The starting design is a nanobody that sits against the large ribosomal subunit protein bL27, from the Patescibacteria group, using all three CDRs and part of its framework.

Target: MAHKKAGGSTTLGRESESKRLGVKLQDGQYAKVGAILIRQRGTKYHPGLNVKKGKDDTLFSTIAGFVKFTTKKLLKFNGQLKDSKIVNVLPTAPIKK

Starting design: QVQLVESGGGLVQAGGSLRLSCVVSGSISSFYAMGWYRQAPGKQRELVAAIFSDGTPVYVDSVKGRFTISKDNAKKTVYLQMNSLKPEDTADYFCNLIDEDNLDNQVWGQGTQVTVSS

Predicted complex (target, then binder):
Amino acid sequence: MAHKKAGGSTTLGRESESKRLGVKLQDGQYAKVGAILIRQRGTKYHPGLNVKKGKDDTLFSTIAGFVKFTTKKLLKFNGQLKDSKIVNVLPTAPIKK
Amino acid sequence: QVQLVESGGGLVQAGGSLRLSCVVSGSISSFYAMGWYRQAPGKQRELVAAIFSDGTPVYVDSVKGRFTISKDNAKKTVYLQMNSLKPEDTADYFCNLIDEDNLDNQVWGQGTQVTVSS
Repeated sequence: MAHKKAGGSTTLGRESESKRLGVKLQDGQYAKVGAILIRQRGTKYHPGLNVKKGKDDTLFSTIAGFVKFTTKKLLKFNGQLKDSKIVNVLPTAPIKK
Repeated sequence: QVQLVESGGGLVQAGGSLRLSCVVSGSISSFYAMGWYRQAPGKQRELVAAIFSDGTPVYVDSVKGRFTISKDNAKKTVYLQMNSLKPEDTADYFCNLIDEDNLDNQVWGQGTQVTVSS
């Protein structure tokens, strides 16, 4: 179900948009145990290391650590690649480039 | 569909070594990440080490320099070489897999007990 969001969502009627969806902690930020990382409807973001998905598709950390996003191009329908986003929480601080 | 079988746990003296193995069975062509977690009585399960599909490892500070994670893609196996073992390493060790084709359903093994006596 799609609802209007800031940044170009459709303007269809509002039914059950009940939460502020989106990324709650950015890449490299510190997450406490249980910290909400992503609020989403559906699985735009997928759980990686030390991350669990709740029943409402919210992603949260199971440890205290540092947020790390990765994107993988995975095959979908008939050879098309889809960018799949995965969020991890790592025990060590990220290394700067 | 995908299953993990751990082996290599057991009883060992402090200062000793063990090598854990985790064999992946079922229909999988690749994985996003595999890892080892441990849980001691009365404690929460914690990450010990993980390895991403590109071979990049991650370790918690308490095992750096003592434990080494590695993989053998041909055998669909991930290893944890545990050296300089301490009584504090005593726990159930669980293998975890994040399947690239099923990112929302991580797979866990049944665990293998490691006991380090002083």

Numbering is sequential along each chain, with no antibody scheme. In CDR1, Tyr32 hydrogen-bonds to the target's strand residues Thr70 and Asn88. The binder's Ala33, Ala50, Phe52 and Ile98 surround target Leu49, while its Leu47, Val58 and Val60 gather at target Pro91. From CDR3, Glu100 forms a salt bridge with target Lys72, and Leu103 rests against target His46 and Ile86. Every structure and every effect on binding here comes from computation, not experiment.

With T56D and P57I in CDR2, predicted binding improves. Neither old residue holds a steady contact. Now Asp56 lies against the target's Pro94 and Lys96, and Ile57 touches target Lys97 and makes a main-chain hydrogen bond with target Ile95. An acid suits this lysine-rich tail, and removing proline frees a backbone NH, so either replacement could contribute. This design becomes the running best.

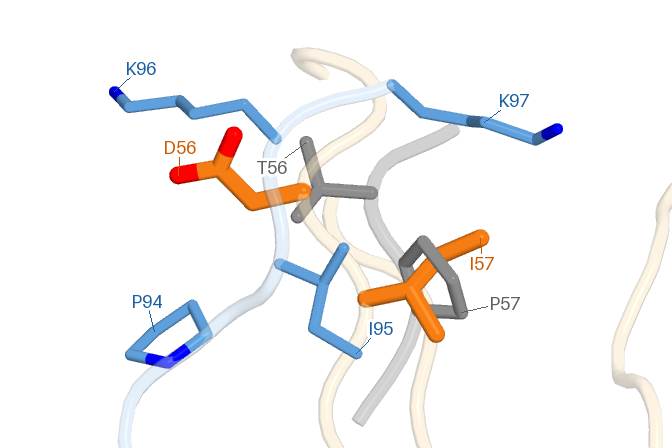
T56D and P57I beside target Pro94 to Lys97, with old side chains gray, new ones orange and target residues blue. Here and below, any dashes link polar atoms that lie close in one sampled model; the text goes by what most predictions agree on, which may be fewer bonds.

The next design, carrying I28Y in CDR1 with N96K and D99E in CDR3, is predicted to bind more strongly than the running best. The binder's new Lys96 settles against target Leu49, which asparagine only grazed, perhaps through its longer aliphatic stem. Positions 28 and 99 make no steady contact before or after, and the binder's Tyr32 and Gln106 loosen slightly, so the contacts explain little of the gain. All three replacements are carried forward.

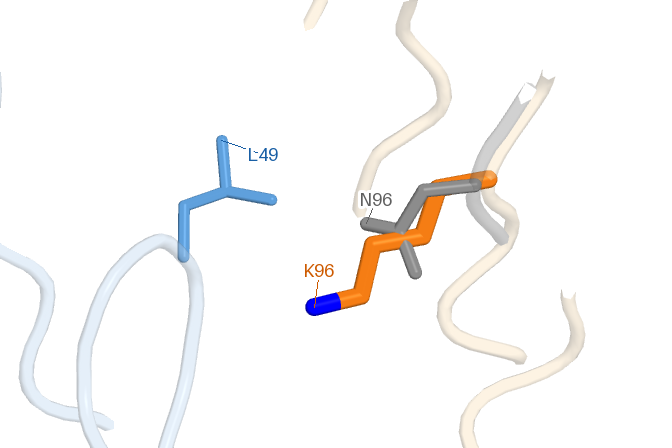
N96K beside target Leu49.

For F52H with D56E, predicted affinity is far lower, and the model cannot place the binder reliably. In the running best, Phe52 covers target Leu49, Asn88 and Leu90, and Asp56 now forms salt bridges with target Lys68 and Lys96. A polar imidazole may cover the leucines poorly, and a longer acid may overshoot the lysines. Neither replacement is kept.

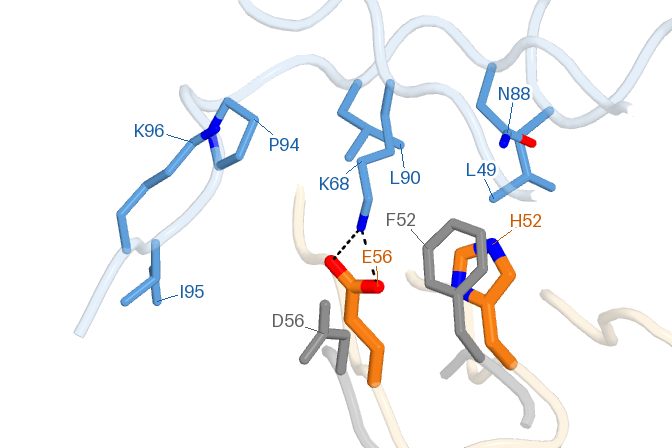
F52H and D56E with target Leu49, Lys68, Asn88, Leu90 and Pro94 to Lys96.

With Y59F in CDR2 and D104E in CDR3, predicted binding holds steady. Phe59 keeps the tyrosine's backbone hydrogen bond to target Thr92 and its contact with target Ile95, so the hydroxyl looks dispensable. Glu104 still hydrogen-bonds to target His46 and adds a salt bridge to target Lys53, without net benefit to the design. The running best stands.

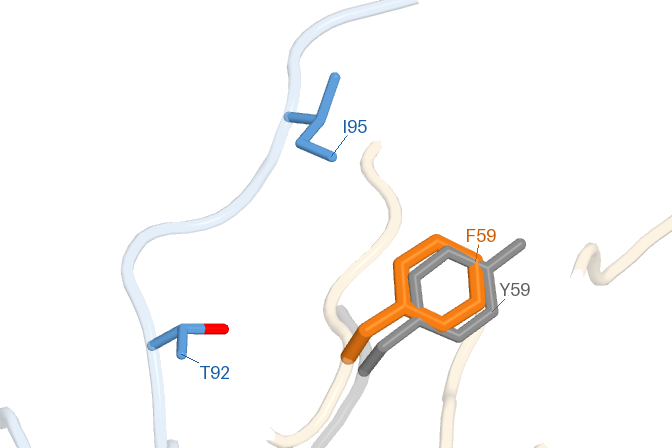
Y59F near target Thr92 and Ile95.

Combining Y32W in CDR1 with S53I and G55N in CDR2 gives a binder predicted to bind far more weakly. Trp32 spreads over more of the target's strands, reaching Leu74 and Ser84, but loses the tyrosine's hydrogen bonds to Thr70 and Asn88. Ile53 merely touches target Lys72 where serine hydrogen-bonded, the binder's Glu100 loses its salt bridge to that lysine, and Asn55 finds no steady partner. Extra bulk seems a poor trade for these polar contacts, and the design is dropped.

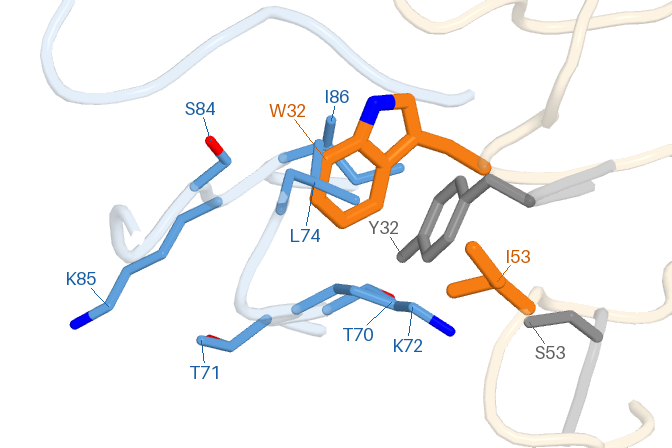
Y32W and S53I against target Thr70 to Lys72, Leu74 and Ser84 to Ile86.

For G55Q with D56E, predicted affinity is lower. Gly55 only brushes target Ile95 and Lys97, and glutamine makes no lasting contact. Glu56 keeps the salt bridge to target Lys68 but loses hold of target Lys96 and Pro94. The charge is unchanged, which points to geometry: either the acid's length or the loop's need for a flexible glycine. Both are discarded.

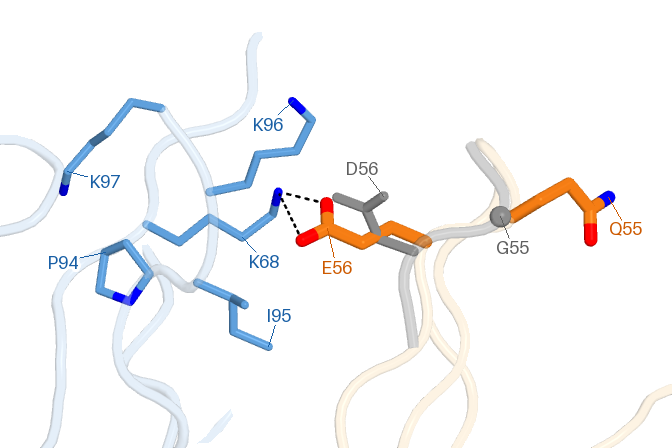
G55Q and D56E beside target Lys68 and Pro94 to Lys97.

With D54K and I57N in CDR2, predicted binding weakens sharply, and no dependable pose emerges. Asp54 has no steady contact in the running best, but reversing its charge could repel the nearby target lysines. Ile57 bonds to target Ile95 through its backbone, which asparagine could also do unless it alters the loop's shape. The running best is unchanged.

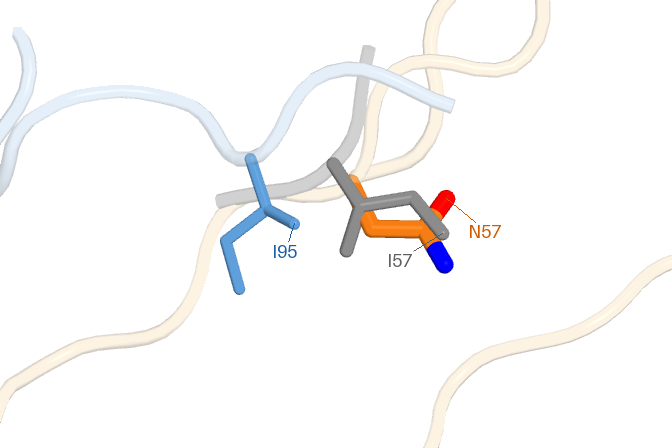
I57N, laid onto the earlier design's pose, with target Ile95.

A design with F52R, D56T and L103V is predicted to bind far more weakly, again without a credible placement. Arginine puts a charge where Phe52 covered target Leu49 and Leu90, threonine cannot form Asp56's salt bridges, and valine has less reach than Leu103 toward target His46 and Ile86. Any of these could be responsible, and none is retained.

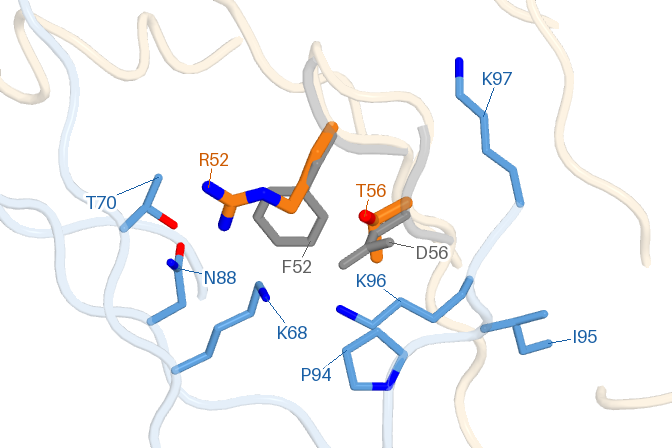
F52R and D56T, laid onto the earlier design's pose, with target Lys68, Thr70, Asn88 and Pro94 to Lys97.

For G55I with D56K, predicted affinity is much lower, and the binder's position is unresolved. A lysine at 56 would face target Lys68 and Lys96, turning attraction into likely repulsion, while a branched isoleucine may strain the turn that glycine allows. The pair is rejected.

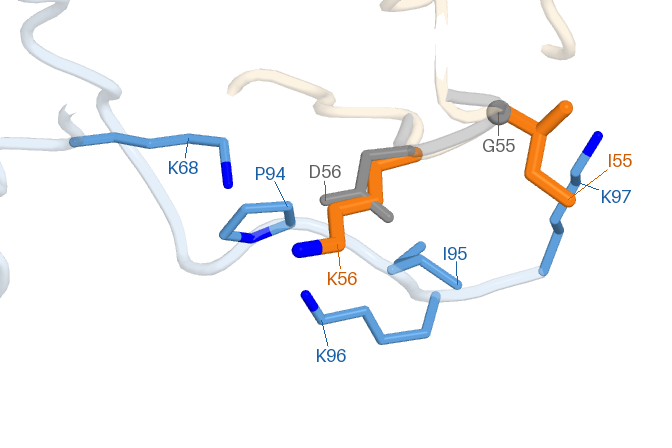
G55I and D56K, laid onto the earlier design's pose, near target Lys68 and Pro94 to Lys97.

With D56Y, Y59F and L103I, predicted binding falls steeply. Tyr56 leans on target Lys68, but the aspartate's salt bridges and its contact with target Pro94 are gone. Phe59 keeps its backbone bond to target Thr92 while slipping off Ile95, and Ile103 touches the same target residues as leucine. The lost charge is the most plausible cause, and the design goes no further.

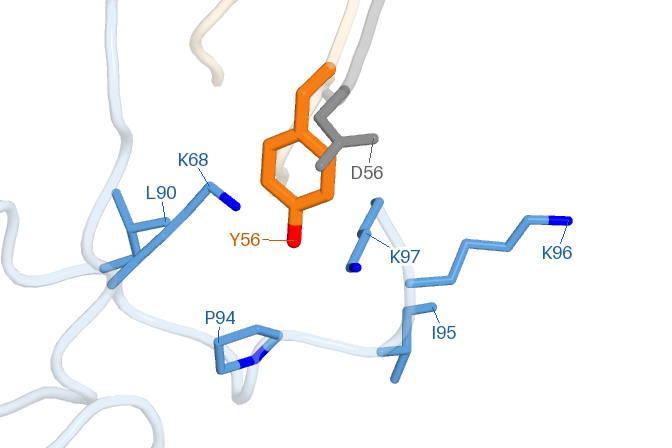
D56Y among target Lys68, Leu90 and Pro94 to Lys97.

The design carrying A33D, D56G and D104E is predicted to bind far more weakly, with no trustworthy pose. Asp33 would press a carboxylate onto hydrophobic target Leu49, where alanine sat, and Gly56 offers the target's lysines no side chain. Since D104E appeared earlier in a neutral design, suspicion falls mainly on the other two. The running best remains.

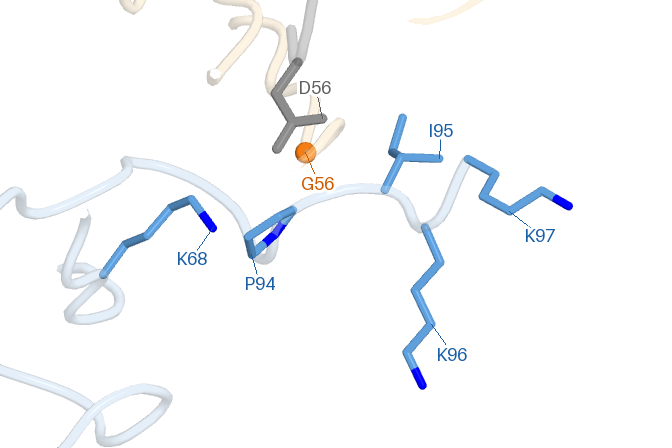
D56G with target Lys68 and Pro94 to Lys97.

For D56T with E100D, predicted affinity is lower. Thr56 still touches target Pro94 but engages neither Lys68 nor Lys96. In CDR3, Asp100 preserves the salt bridge to target Lys72 and also contacts target Leu74. With the shorter acid apparently coping there, the loss more likely arises at 56. Neither is adopted.

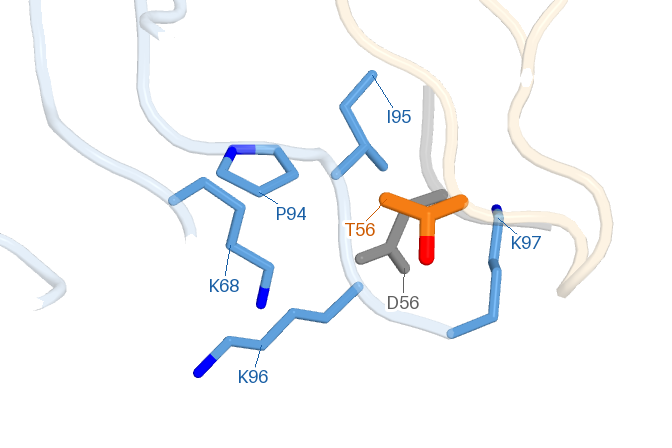
D56T beside target Lys68 and Pro94 to Lys97.

With V58A and Y59F in CDR2, predicted binding improves. Ala58 stays on target Leu90 but gives up valine's contact with Pro91, and Phe59 keeps the backbone bond to target Thr92 while leaving Ile95. Alongside them, the binder's Asp56 now nestles against target Lys68, and its Ile57 against target Ile95. A smaller residue at 58 may let the loop seat more closely, although neither replacement is tested alone. This becomes the running best.

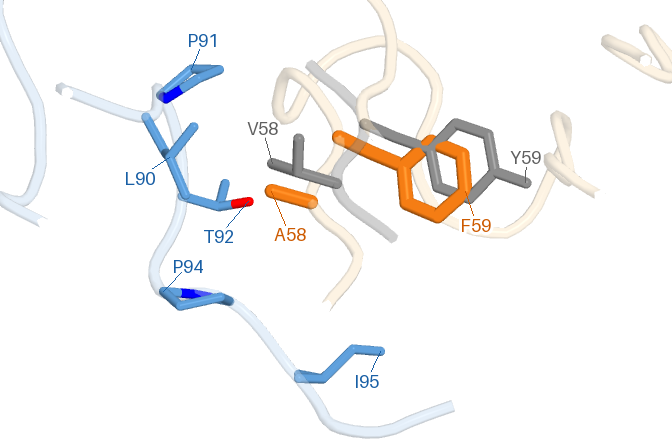
V58A and Y59F along target Leu90 to Thr92, Pro94 and Ile95.

A binder with F59N and L103Q is predicted to bind far more weakly than the new running best, and cannot be positioned with confidence. Leu103 had been resting on target His46, Leu74 and Ile86, a largely nonpolar patch that probably suits glutamine poorly. Phe59 bonds to target Thr92 only through its backbone, so any cost of losing the ring may be indirect. Both replacements are dropped.

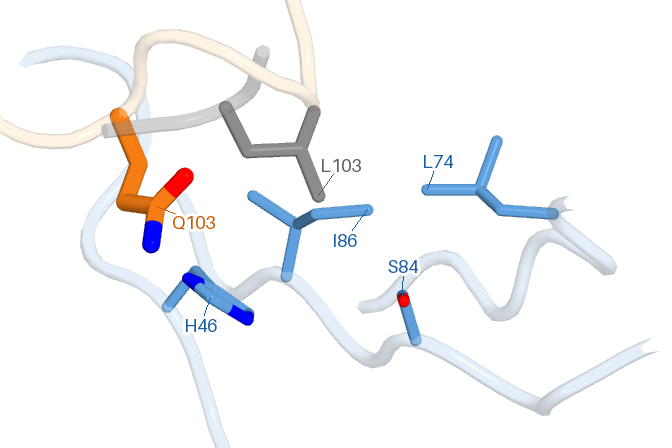
L103Q, laid onto the earlier design's pose, with target His46, Leu74, Ser84 and Ile86.

For Y32R, L103E and Q106Y, predicted affinity is far lower. Arg32 still touches target Ile86 and bonds to the backbone of Ser84, but abandons Thr70 and Asn88. Glu103 leaves the leucine's hydrophobic patch for target Lys53, and Tyr106 loses the glutamine's hydrogen bond to the backbone of target Pro47. With CDR1 and CDR3 both disturbed, the blame cannot be divided. The running best stands.

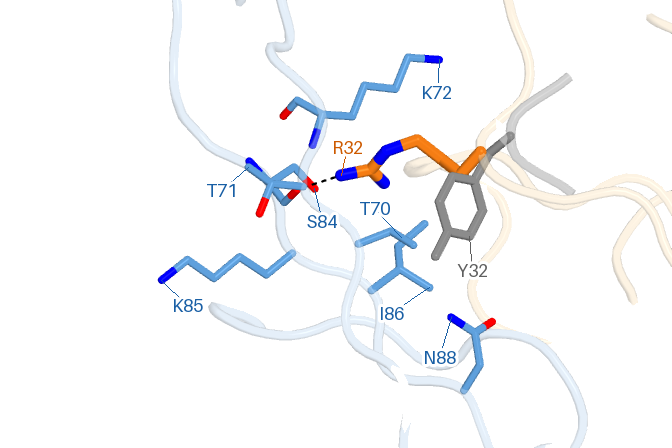
Y32R with target Thr70 to Lys72, Ser84 to Ile86 and Asn88.

With A58I and F59Y, predicted binding weakens. Ile58 adds target Pro94 to its contact with Leu90, and Tyr59 regains target Ile95. However, target Lys68 loses its close packing with the binder's Asp56 and a salt bridge that Asp54 makes in the running best. Bulk here may hold CDR2 away from that lysine, so Ala58 and Phe59 stay.

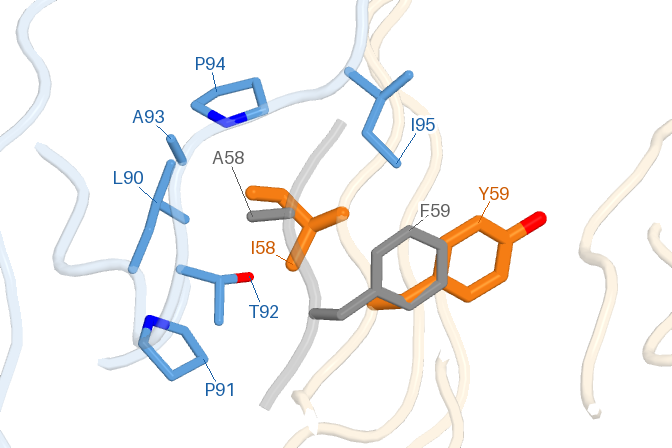
A58I and F59Y along target Leu90 to Ile95.

The combination of A33L, F52V and I57Y is predicted to bind much more weakly. Leu33 extends beyond target Leu49 to Gly48 and Asn88, but Val52 retains only Leu90, where the phenyl ring also spanned target Leu49, Lys68 and Asn88. Tyr57 keeps the main-chain bond to target Ile95 without packing against it. The binder's Tyr32 also loses its bond to target Asn88, and Asp54 its salt bridge. The center of the interface appears to be rearranged, and the design is set aside.

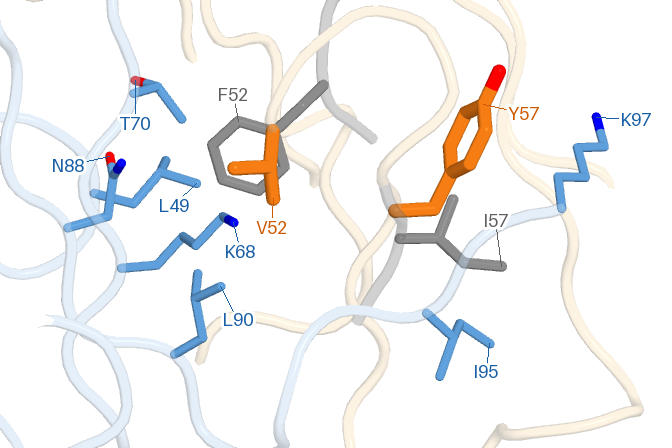
F52V and I57Y with target Leu49, Lys68, Thr70, Asn88, Leu90, Ile95 and Lys97.

For I51M with D56N, predicted affinity is far lower. Position 51 makes no steady contact either way. Asn56 is nearly aspartate's shape but uncharged, and only skims target Lys68. The binder's Asp54 loses its salt bridge too, and Gly55 its main-chain bond to target Lys97. This suggests that the charge at 56 anchors the loop, though the methionine could act indirectly. Neither is kept.

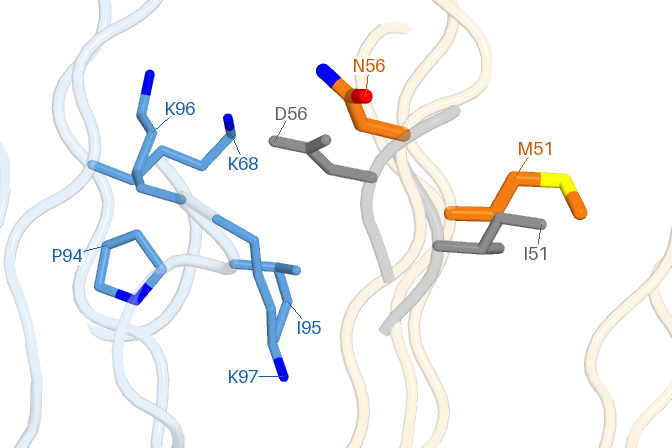
I51M and D56N with target Lys68 and Pro94 to Lys97.

The best design overall carries I28Y, T56D, P57I, V58A, Y59F, N96K and D99E. It is predicted to bind far better than the start, with a confidently modelled interface.

Final design: QVQLVESGGGLVQAGGSLRLSCVVSGSYSSFYAMGWYRQAPGKQRELVAAIFSDGDIAFVDSVKGRFTISKDNAKKTVYLQMNSLKPEDTADYFCKLIEEDNLDNQVWGQGTQVTVSS

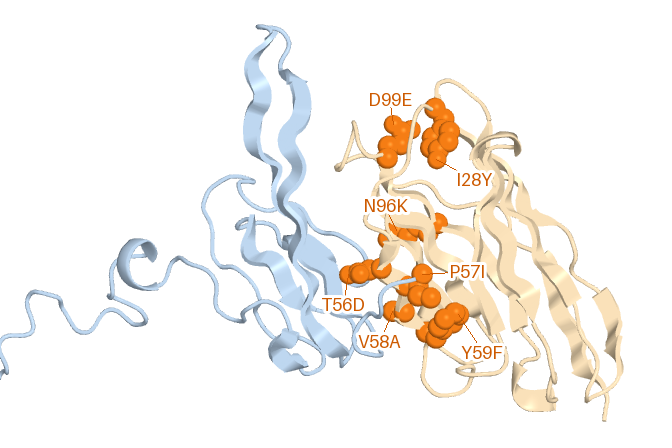
The whole final complex, with the target pale blue, the binder pale orange and side chains that differ from the start as orange spheres.

Against this target, the predictions favor a CDR2 that follows the C-terminal tail through backbone hydrogen bonds and presents a short acid at 56 to target Lys68 and Lys96. Every design that replaces Asp56 fares worse, though always with other replacements present. Around it they favor an acid at 54, glycine at 55, isoleucine at 57 and a small residue at 58, with an aromatic ring at 59.

Elsewhere, they favor binder Phe52 over target Leu49 and Leu90, a small nonpolar residue at 33, and Tyr32 hydrogen-bonding to target Thr70 and Asn88. Target Lys72 is well served by the binder's Ser53 and an acid at 100, and the patch of target His46, Leu74 and Ile86 by Leu103. The things to avoid are positive charge in CDR2, polar groups on the hydrophobic patches, and bulk that adds contact at the expense of hydrogen bonds and salt bridges.